# Designing an antibody Fv against an Araneidae RNase H type-1 domain-containing protein

Target sequence: MLLHESDLNNVSVQFFDFFTFPPWDIPQFSFLNPFSGFDKSSTAPITFQQLFHHHRYQYSSFVPIFTDGSKSDGHVGCGVVFPSDTLSYRLYTCCSVFTAELVAIFYALQEILPSNQRNFIIYTDSMSALETLSHYDNRIHPVALEILSVLQFLRNKGFNIIFCWVPSHVGISGNETADIIARFASNFSQEHFLTAILKSF

Starting Fv, with heavy (H:) and light (L:) chains each numbered sequentially: VH: EVQLLESGGGLVQPGGSLRLSCAASGFTFRDFEMNWVRQAPGKGLEWVSSIIPFRSRTYYADSLKGRFTISRDNSKNTLYLQMNSLRAEDTAVYYCAREWKGSLDIWGQGTLVTVSS VL: QSVLTQPPSASGTPGQRVTISCTGTSSNFGASDEVSWYQQLPGTAPKLLIYGNNKRPSGVPNRFSGSKSGTSASLAISGLRSEDFADYYCGTRLNSLNVYVFGGGTRLEIK

Modelled complex:
Amino acid sequence: MLLHESDLNNVSVQFFDFFTFPPWDIPQFSFLNPFSGFDKSSTAPITFQQLFHHHRYQYSSFVPIFTDGSKSDGHVGCGVVFPSDTLSYRLYTCCSVFTAELVAIFYALQEILPSNQRNFIIYTDSMSALETLSHYDNRIHPVALEILSVLQFLRNKGFNIIFCWVPSHVGISGNETADIIARFASNFSQEHFLTAILKSF
Amino acid sequence: EVQLLESGGGLVQPGGSLRLSCAASGFTFRDFEMNWVRQAPGKGLEWVSSIIPFRSRTYYADSLKGRFTISRDNSKNTLYLQMNSLRAEDTAVYYCAREWKGSLDIWGQGTLVTVSS
Amino acid sequence: QSVLTQPPSASGTPGQRVTISCTGTSSNFGASDEVSWYQQLPGTAPKLLIYGNNKRPSGVPNRFSGSKSGTSASLAISGLRSEDFADYYCGTRLNSLNVYVFGGGTRLEIK
């Protein structure tokens, strides 16, 4: 079922075409982890905040974007935080939190497409999303496939897009804001539906 | 070998319509913005339109006044230009071009459109 | 009104160096907008010579070079040859408007 029948008002539906990358054009993906070697359970939140501040100084020419997905009591949302704006959406209740994390990244890339800036860094607390994007194969999640396709296009346009993992709930303000707006979006009275459809299935 | 091949040009009367096609080969078409550029006889290059492969985002030169529509079919590696309400000033060679890092790095050989009564 | 202005013609003799200017005249064309250069030999399609202000794609001889300072760009051709007789265009994507524009072109004559 592509749409929940009772929630058709104010609906946005996304269809993702199935495709495969040719062997010579397999997307390369990597991400930064400036927190490597620090354990969340044994490290004070202020330490993570200081590491992040130092990291931002090193990458001050890159526009920061934070993404997060949320699922609670069957309610699903995603959030994207830009320096001067935010985006958030309620998703189908059947979406996993993992799908919500990927959808947040997808929406971040959609806002980058028309931008006149070229250097961006996308922050996520989802190691699973980053590892999925790092390991393309023919069974890749449909949203991840679309993310990799958009990244290849942006590379060919001359964009520099960097991904960086951040720990959740340690007071990194952009990530905390993304989490908050994702949770609020999951409880919106007005739903925005995003569906990935593979034409070959 | 990377190639772009335009077709569909010809003679058309003012007010008529024509659809141009551009067949792409030798590269991953869906990874690139595609463009139409025209050149009137004896004149310079004029950018016409561009399209990115996602969400049908299209851009047009102001001079077209909504008469032309760019489209693409990624499954067929083909770019299109639908030209309506043609005028004598639309007479030109129409080039298909691939965008790469802010430049047009691959061009077709062009197809001539002549608008004359 | 053209966003990019080029001289309509230039000339030189074999072995010499010539420069072709490309000057932005619109507030929409800024110092951060990158310039590309195209060569169009008689009866042929344009060919990319320079991208990113000063970078050469593979296969373009190093006697072609580009530069940009502020809103003014230059194509330099050293060691002129008779086969360099062509029209030369500068172009840019105006990132603020998401459109592409060309200069009027410069015809290079070789004596």
């Amino acid at each position: 079922m592509l749409l929940h029948e009772s929630d058709l008002n104010n609906v946005s539906v996304q269809f993702f075409d199935f495709f495969t990358f040719p062997p010579w054009d397999i997307p390369q993906f990597s991400f930064l982890n400036p927190f490597s070697g620090f354990d969340k359970s044994s490290t004070a939140p202020i330490t993570f905040q200081q590491l992040f501040h130092h990291h931002r100084y090193q990458y001050s020419s890159f526009v920061p974007i934070f993404t997060d997905g949320s699922k609670s009591d069957g309610h699903v949302g995603c959030g994207v935080v830009f320096p001067s704006d935010t985006l958030s959406y309620r998703l189908y209740t059947c979406c996993s939190v993992f799908t919500a994390e990927l959808v947040a990244i997808f929406y971040a890339l959609q806002e980058i497409l028309p931008s006149n800036q070229r250097n961006f860094i996308i922050y996520t607390d989802s190691m699973s999303a980053l590892e999925t994007l790092s390991h393309y194969d023919n069974r890749i999640h449909p949203v991840a496939l679309e993310i990799l396709s958009v990244l290849q296009f942006l590379r060919n346009k001359g964009f520099n897009i960097i991904f960086c993992w951040v720990p959740s709930h340690v007071g990194i303000s952009g990530n905390e804001t993304a989490d908050i707006i994702a949770r609020f979006a999951s409880n919106f009275s007005q739903e925005h539906f995003l569906t990935a459809i593979l034409k070959s299935f | 070998e990377v190639q772009l091949l335009e077709s569909g040009g010809g003679l058309v009367q003012p007010g008529g319509s024509l659809r141009l096609s551009c067949a792409a080969s030798g590269f991953t078409f869906r990874d690139f913005e595609m463009n139409w550029v025209r050149q009137a006889p004896g004149k310079g290059l004029e950018w016409v339109s561009s399209i990115i492969p996602f969400r049908s985002r299209t851009y047009y030169a102001d001079s077209l006044k909504g008469r032309f529509t760019i489209s693409r079919d990624n499954s067929k590696n083909t770019l299109y230009l639908q030209m309506n309400s043609l005028r004598a000033e639309d007479t030109a060679v129409y080039y298909c071009a691939r965008e790469w890092k802010g430049s047009l790095d691959i061009w077709g050989q062009g197809t001539l459109v002549t608008v004359s009564s | 009104q053209s966003v990019l202005t080029q001289p309509p013609s230039a000339s030189g003799t074999p072995g010499q160096r010539v420069t072709i200017s490309c000057t932005g005249t619109s507030s929409n064309f800024g110092a951060s907008d990158e310039v590309s250069w195209y060569q169009q030999l008689p009866g042929t399609a344009p060919k990319l010579l320079i991208y990113g202000n000063n970078k050469r794609p593979s296969g373009v001889p190093n006697r072609f070079s580009g530069s940009k300072s502020g809103t003014s760009a230059s194509l330099a051709i050293s060691g002129l040859r008779s086969e360099d007789f062509a029209d030369y265009y500068c172009g840019t994507r105006l990132n603020s408007l998401n459109v592409y524009v060309f200069g009027g072109g410069t015809r290079l004559e070789i004596k």

All structures and binding outcomes here are computed predictions, not measurements.

## CDR-H1 and CDR-H2 along the target helices

Variant 1. Does H:p.Asp31Ser compromise predicted binding relative to the starting design?

Result: No, it is a predicted improvement and becomes the running best. In CDR-H1, H:Asp31 sits near another negative charge, target Asp25. Serine keeps the backbone hydrogen bond to target Asn156 and adds packing and a hydrogen bond with target Gln152. Both the relief of repulsion and the new contacts probably help.

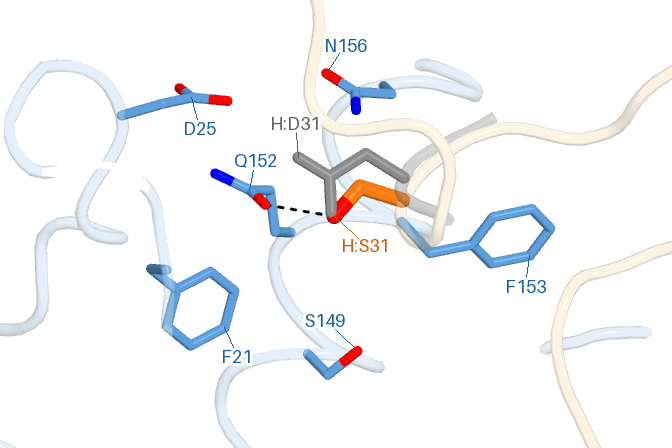
H:p.Asp31Ser near target Asp25, Gln152 and Asn156, with the old side chain gray, the new one orange and target residues blue. In every panel, a dashed line is a polar contact in that particular model; the text goes by what most predictions agree on, which may be fewer bonds.

Variant 2. Is it true, as a colleague thinks, that H:p.Phe54His gives poorer predicted binding than the running best?

Result: No, predicted binding is comparable, and the running best stays. This CDR-H2 phenylalanine lies against target Gln110, Leu113, Val150 and Phe153. The smaller, polar histidine keeps the last two and hydrogen-bonds to target Ser149. That bond may offset the reduced packing and losses elsewhere, including the H:Arg55 bond to target Gln14.

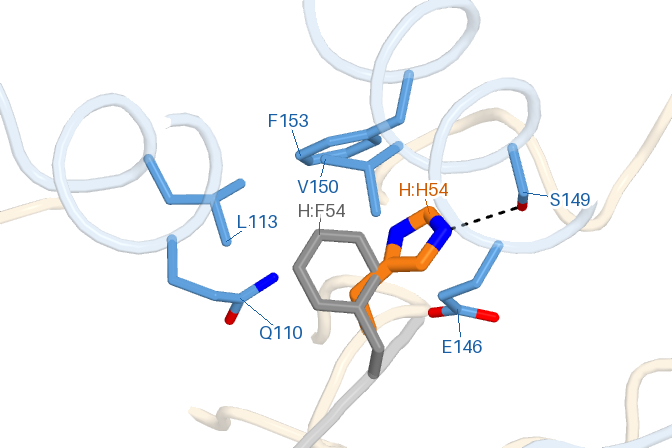
H:p.Phe54His among target Leu113, Ser149, Val150 and Phe153.

Variant 3. Do H:p.Thr28Asp, H:p.Arg30Lys, H:p.Ser31Asn and H:p.Phe54Leu strengthen or weaken the modelled complex?

Result: They greatly weaken the modelled complex. No reliable binding arrangement emerges, so new contacts cannot be read. H:Thr28 in the running best hydrogen-bonds to target Asp25, which an aspartate might repel, but any of the substitutions could contribute.

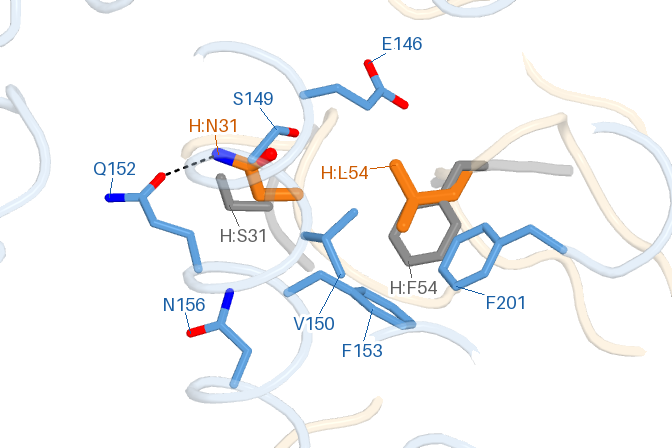
H:p.Phe54Leu and H:p.Ser31Asn with target Val150, Gln152, Phe153 and Asn156.

Variant 4. What verdict describes the predicted consequence of H:p.Phe32Leu, H:p.Phe54Met and L:p.Asn95Thr?

Result: Decline, and the predicted drop is large. H:Leu32 still meets target Asn156, but H:Met54 loses target Gln110 and Leu113 without gaining histidine's hydrogen bond. In CDR-L3, L:Thr95 gives up the bond to target Arg118, and H:Arg55 also releases target Gln14. These uncompensated losses probably add up.

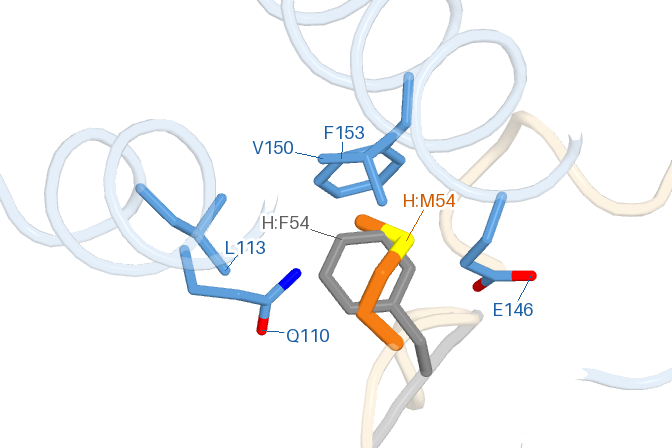
H:p.Phe54Met with target Gln110, Leu113, Val150 and Phe153.

Variant 5. In what direction, if any, do H:p.Thr28Tyr, H:p.Glu33Leu, H:p.Arg57Tyr and L:p.Arg93Lys move predicted binding?

Result: Sharply downward in the prediction. The Fv cannot be placed with confidence. Leucine cannot reproduce the salt bridge from H:Glu33 to target Lys157, and a bulky tyrosine may fit poorly where H:Thr28 meets target Pro22 and Asp25. Neither effect is isolated.

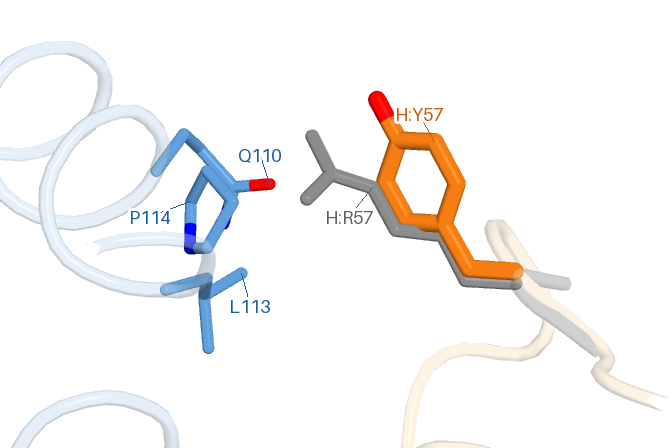
H:p.Arg57Tyr laid onto the earlier design's pose, beside target Gln110, Leu113 and Pro114.

## Around target Lys157 and Arg118

Variant 6. Do H:p.Arg30Ser, H:p.Glu99Asp and H:p.Gly102Asn compromise predicted binding relative to the running best?

Result: Yes, they are predicted to compromise it. In CDR-H3, H:Asp99 keeps the salt bridge to target Lys157, and H:Asn102 adds a hydrogen bond to it. However, the short H:Ser30 only grazes target Phe19, where arginine packs. H:Trp100 also loses target Asn156, while H:Arg55 switches from target Gln14 to Gln110. The lost packing may outweigh the gains.

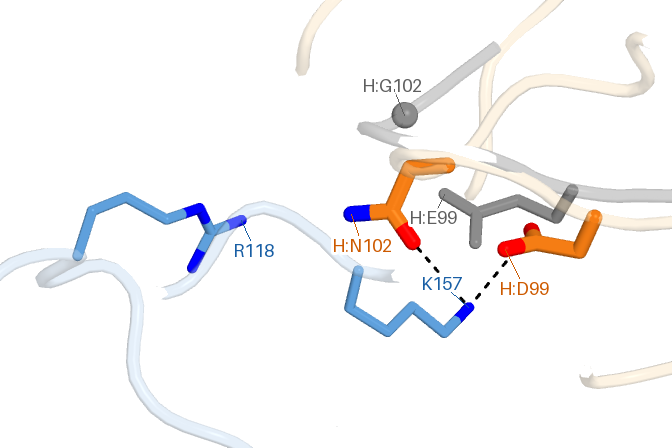
H:p.Glu99Asp and H:p.Gly102Asn with target Arg118 and Lys157.

Variant 7. A colleague expects H:p.Ile52Tyr, H:p.Gly102Asp and L:p.Asn95Arg to give poorer binding than the running best. Does the prediction agree?

Result: No, predicted binding is stronger, and this becomes the running best. H:Tyr52 keeps isoleucine's contact with target Phe153, extends to target Leu113 and Lys157, and hydrogen-bonds to that leucine's backbone. H:Asp102 forms salt bridges with target Arg118 and Lys157, which glycine cannot offer. L:Arg95 trades a hydrogen bond to target Arg118 for packing against it and target Asn116, despite the arginines' like charges. Nearby, L:Asn98 gains a bond to the backbone of target Pro114. The larger ring and added acid plausibly help, but credit belongs to the set.

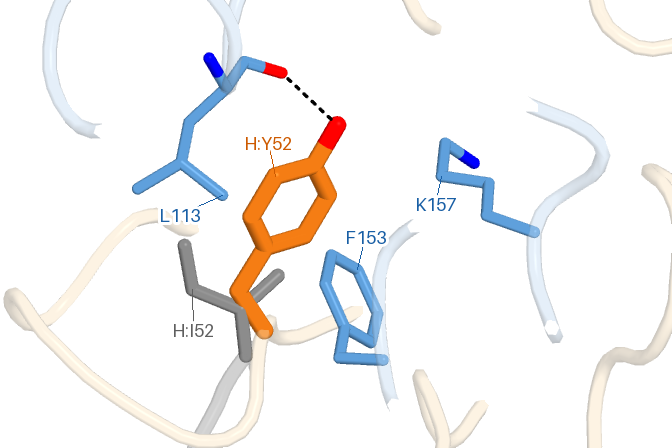
H:p.Ile52Tyr with target Leu113, Phe153 and Lys157.

## The heavy-chain loops facing target Ser149 to Lys157

Variant 8. Do H:p.Arg30Asn, H:p.Ser31Asp and H:p.Phe54His strengthen or weaken the modelled complex?

Result: They are predicted to weaken it. H:Asn30 scarcely reaches target Phe19 and lacks the bond that arginine now makes to target Ser149, although H:His54 supplies one. H:Asp31 loses target Gln152 and again puts a negative charge near target Asp25. Given variants 1 and 2, the CDR-H1 substitutions are the likelier cause.

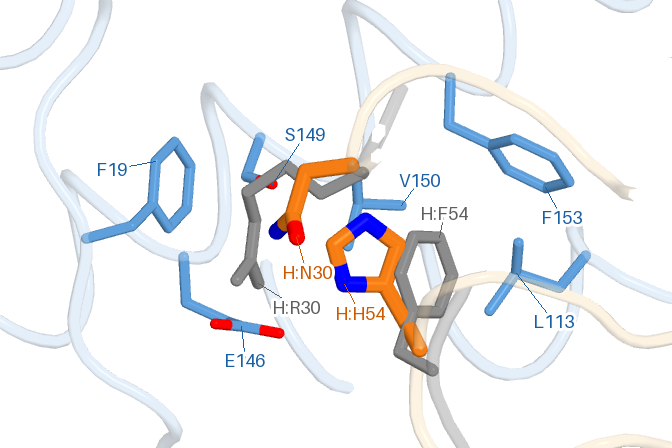
H:p.Phe54His and H:p.Arg30Asn with target Phe19, Ser149, Val150 and Phe153.

Variant 9. What is the predicted consequence of H:p.Phe54His, H:p.Glu99Asp, H:p.Trp100Tyr and L:p.Asn28Lys?

Result: Improvement is predicted, and all four enter the running best. H:His54 exchanges packing against target Leu113 for a hydrogen bond to target Ser149. H:Asp99 loses the salt bridge to target Lys157, H:Tyr100 only brushes target Asn156, and L:Lys28, like its predecessor, makes no lasting contact. These direct changes do not readily explain the gain. It may arise next door, where H:Lys101 gains a bond to the backbone of target Arg155 and L:Asn98 shifts its bond from target Pro114 to Lys157.

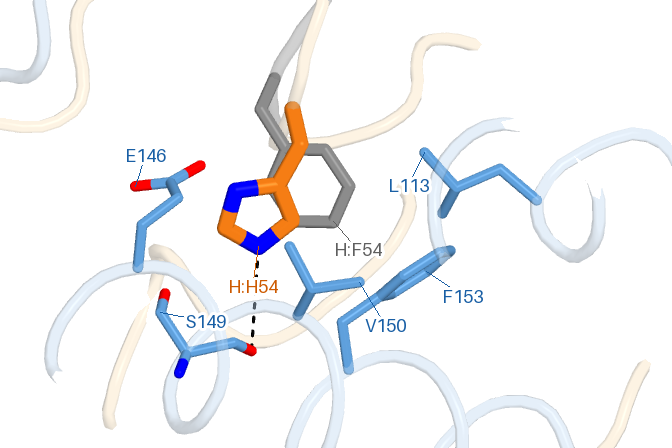
H:p.Phe54His beside target Leu113, Ser149, Val150 and Phe153.

Variant 10. Which way, if at all, do H:p.Ser31Asp, H:p.Tyr52Ile, H:p.Asp99Glu and L:p.Arg95Asn move predicted binding?

Result: Predicted binding moves far downward. H:Asp31 again gives up target Gln152 and sits near target Asp25. H:Ile52 loses tyrosine's bond to target Leu113 and its packing against target Lys157, and the hydrogen bonds from H:His54 and L:Asn98 disappear too. H:Glu99 regains its salt bridge and L:Asn95 its bond to target Arg118, apparently too little to compensate.

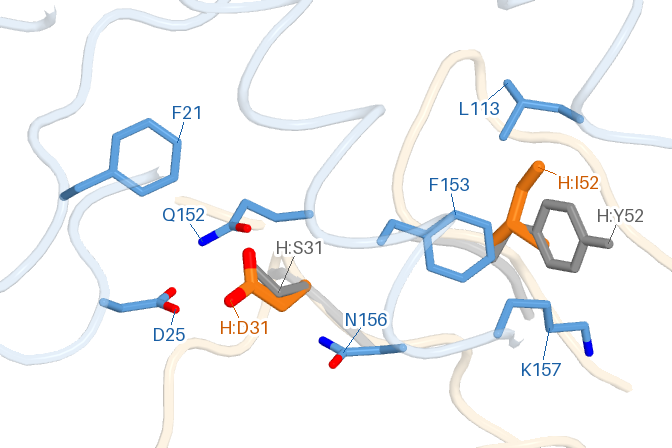
H:p.Ser31Asp and H:p.Tyr52Ile with target Asp25, Leu113, Gln152, Phe153 and Lys157.

Variant 11. Do H:p.Ser31Trp, H:p.Tyr100Thr and H:p.Asp102Glu compromise predicted binding relative to the running best?

Result: Yes, the predicted loss is severe. Without a dependable structure, explanations are tentative. Tryptophan may crowd the spot where serine meets target Gln152, and the longer glutamate may misplace the charge that bridges target Arg118 and Lys157.

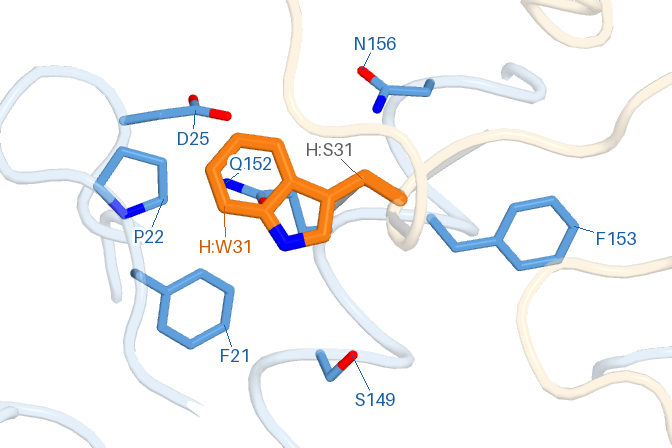
H:p.Ser31Trp laid onto the earlier design's pose, near target Asp25, Gln152 and Asn156.

## Charged side chains across the interface

Variant 12. Would a colleague be justified in expecting poorer binding from H:p.Glu33Phe, H:p.Asp99Asn, H:p.Tyr100Phe and L:p.Arg95Asn?

Result: Yes, predicted binding is much poorer than for the running best. The Fv's placement is uncertain. Two acids near target Lys157 disappear, including its salt-bridge partner H:Glu33. As in variant 5, lost charge pairing is a plausible but unproven cause.

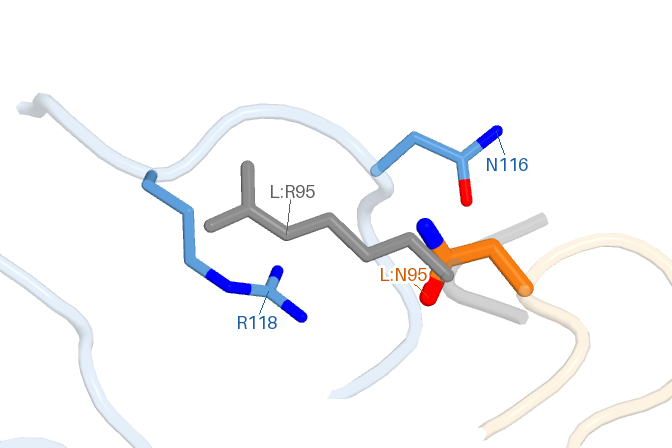
L:p.Arg95Asn with target Asn116 and Arg118.

Variant 13. Do H:p.Arg30Gln, H:p.Arg55Leu and H:p.Lys101Thr strengthen or weaken the modelled complex?

Result: They are predicted to weaken it greatly. Each new side chain touches the target, but hydrogen bonds vanish: to target Ser149 at H:Gln30, to target Gln14 and Gln110 at H:Leu55, and to the target Arg155 backbone at H:Thr101. H:Ser31 and L:Asn98 also lose bonds, although H:Asp99 gains a salt bridge to target Lys157. Long hydrogen-bond donors appear useful here as a group.

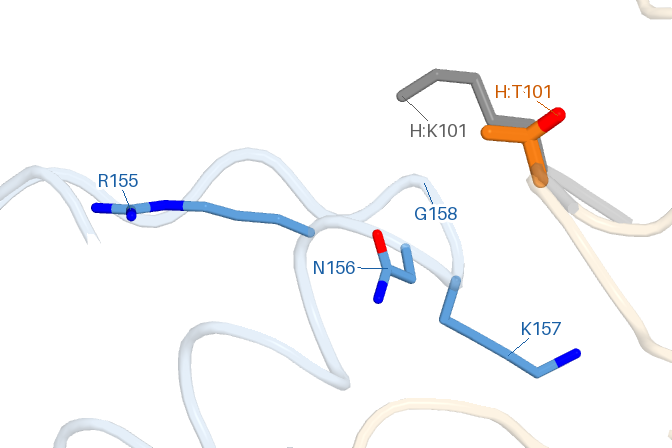
H:p.Lys101Thr with target Arg155, Asn156, Lys157 and Gly158.

Variant 14. In what direction, if any, do H:p.Arg30Lys, H:p.Tyr52His, L:p.Arg93Lys and L:p.Arg95Ile move predicted binding?

Result: Steeply downward, by the prediction. No trustworthy complex is available to explain why. Histidine may be too short to reach the target Leu113 backbone as tyrosine does, and H:Lys30 may not reproduce arginine's contacts with target Phe19 and Ser149.

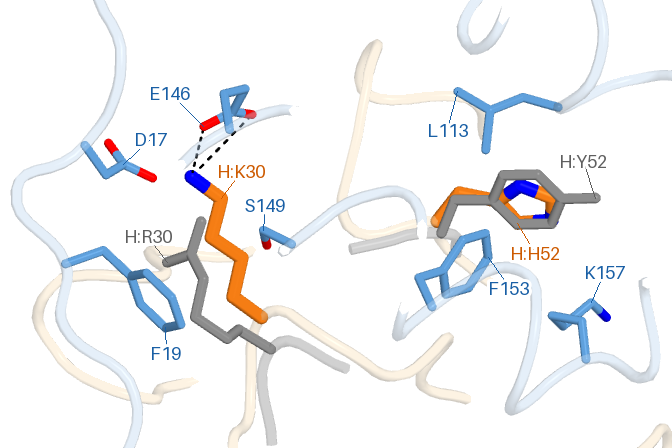
H:p.Arg30Lys and H:p.Tyr52His with target Phe19, Leu113, Ser149 and Phe153.

## The interface as a whole

Variant 9 is the overall best, carrying forward the substitutions of variants 1 and 7. Its predicted binding is far better than the starting design's, and its interface is modelled with confidence.

Final sequence: VH: EVQLLESGGGLVQPGGSLRLSCAASGFTFRSFEMNWVRQAPGKGLEWVSSIYPHRSRTYYADSLKGRFTISRDNSKNTLYLQMNSLRAEDTAVYYCARDYKDSLDIWGQGTLVTVSS VL: QSVLTQPPSASGTPGQRVTISCTGTSSKFGASDEVSWYQQLPGTAPKLLIYGNNKRPSGVPNRFSGSKSGTSASLAISGLRSEDFADYYCGTRLRSLNVYVFGGGTRLEIK

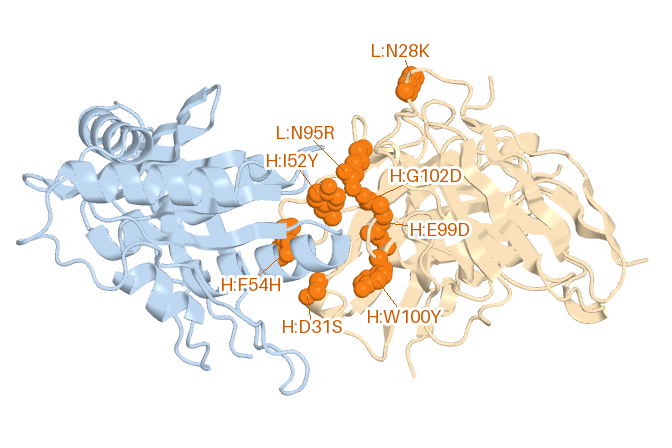
The final complex, with the target pale blue, the binder pale orange and side chains that differ from the start as orange spheres.

The predictions favor rings over the hydrophobic patch of target Leu113, Val150 and Phe153. H:Tyr52 combines packing with a backbone hydrogen bond, and either H:His54 or H:Phe54 serves beside it. Near target Asp25 and Gln152, they favor the small, neutral H:Ser31, the only gain traced to a single substitution.

The other preferences are inferred from combined substitutions. Target Lys157 pairs with the acids H:Glu33 and H:Asp102, the latter also reaching target Arg118, while the H:Glu99 salt bridge appears dispensable in that setting. H:Thr28 and the long, basic H:Arg30, H:Arg55 and H:Lys101 supply the surrounding hydrogen bonds. The predictions argue against placing acids or bulky rings near target Asp25, replacing H:Glu33 with a hydrophobic residue, shrinking H:Tyr52, or shortening those basic side chains.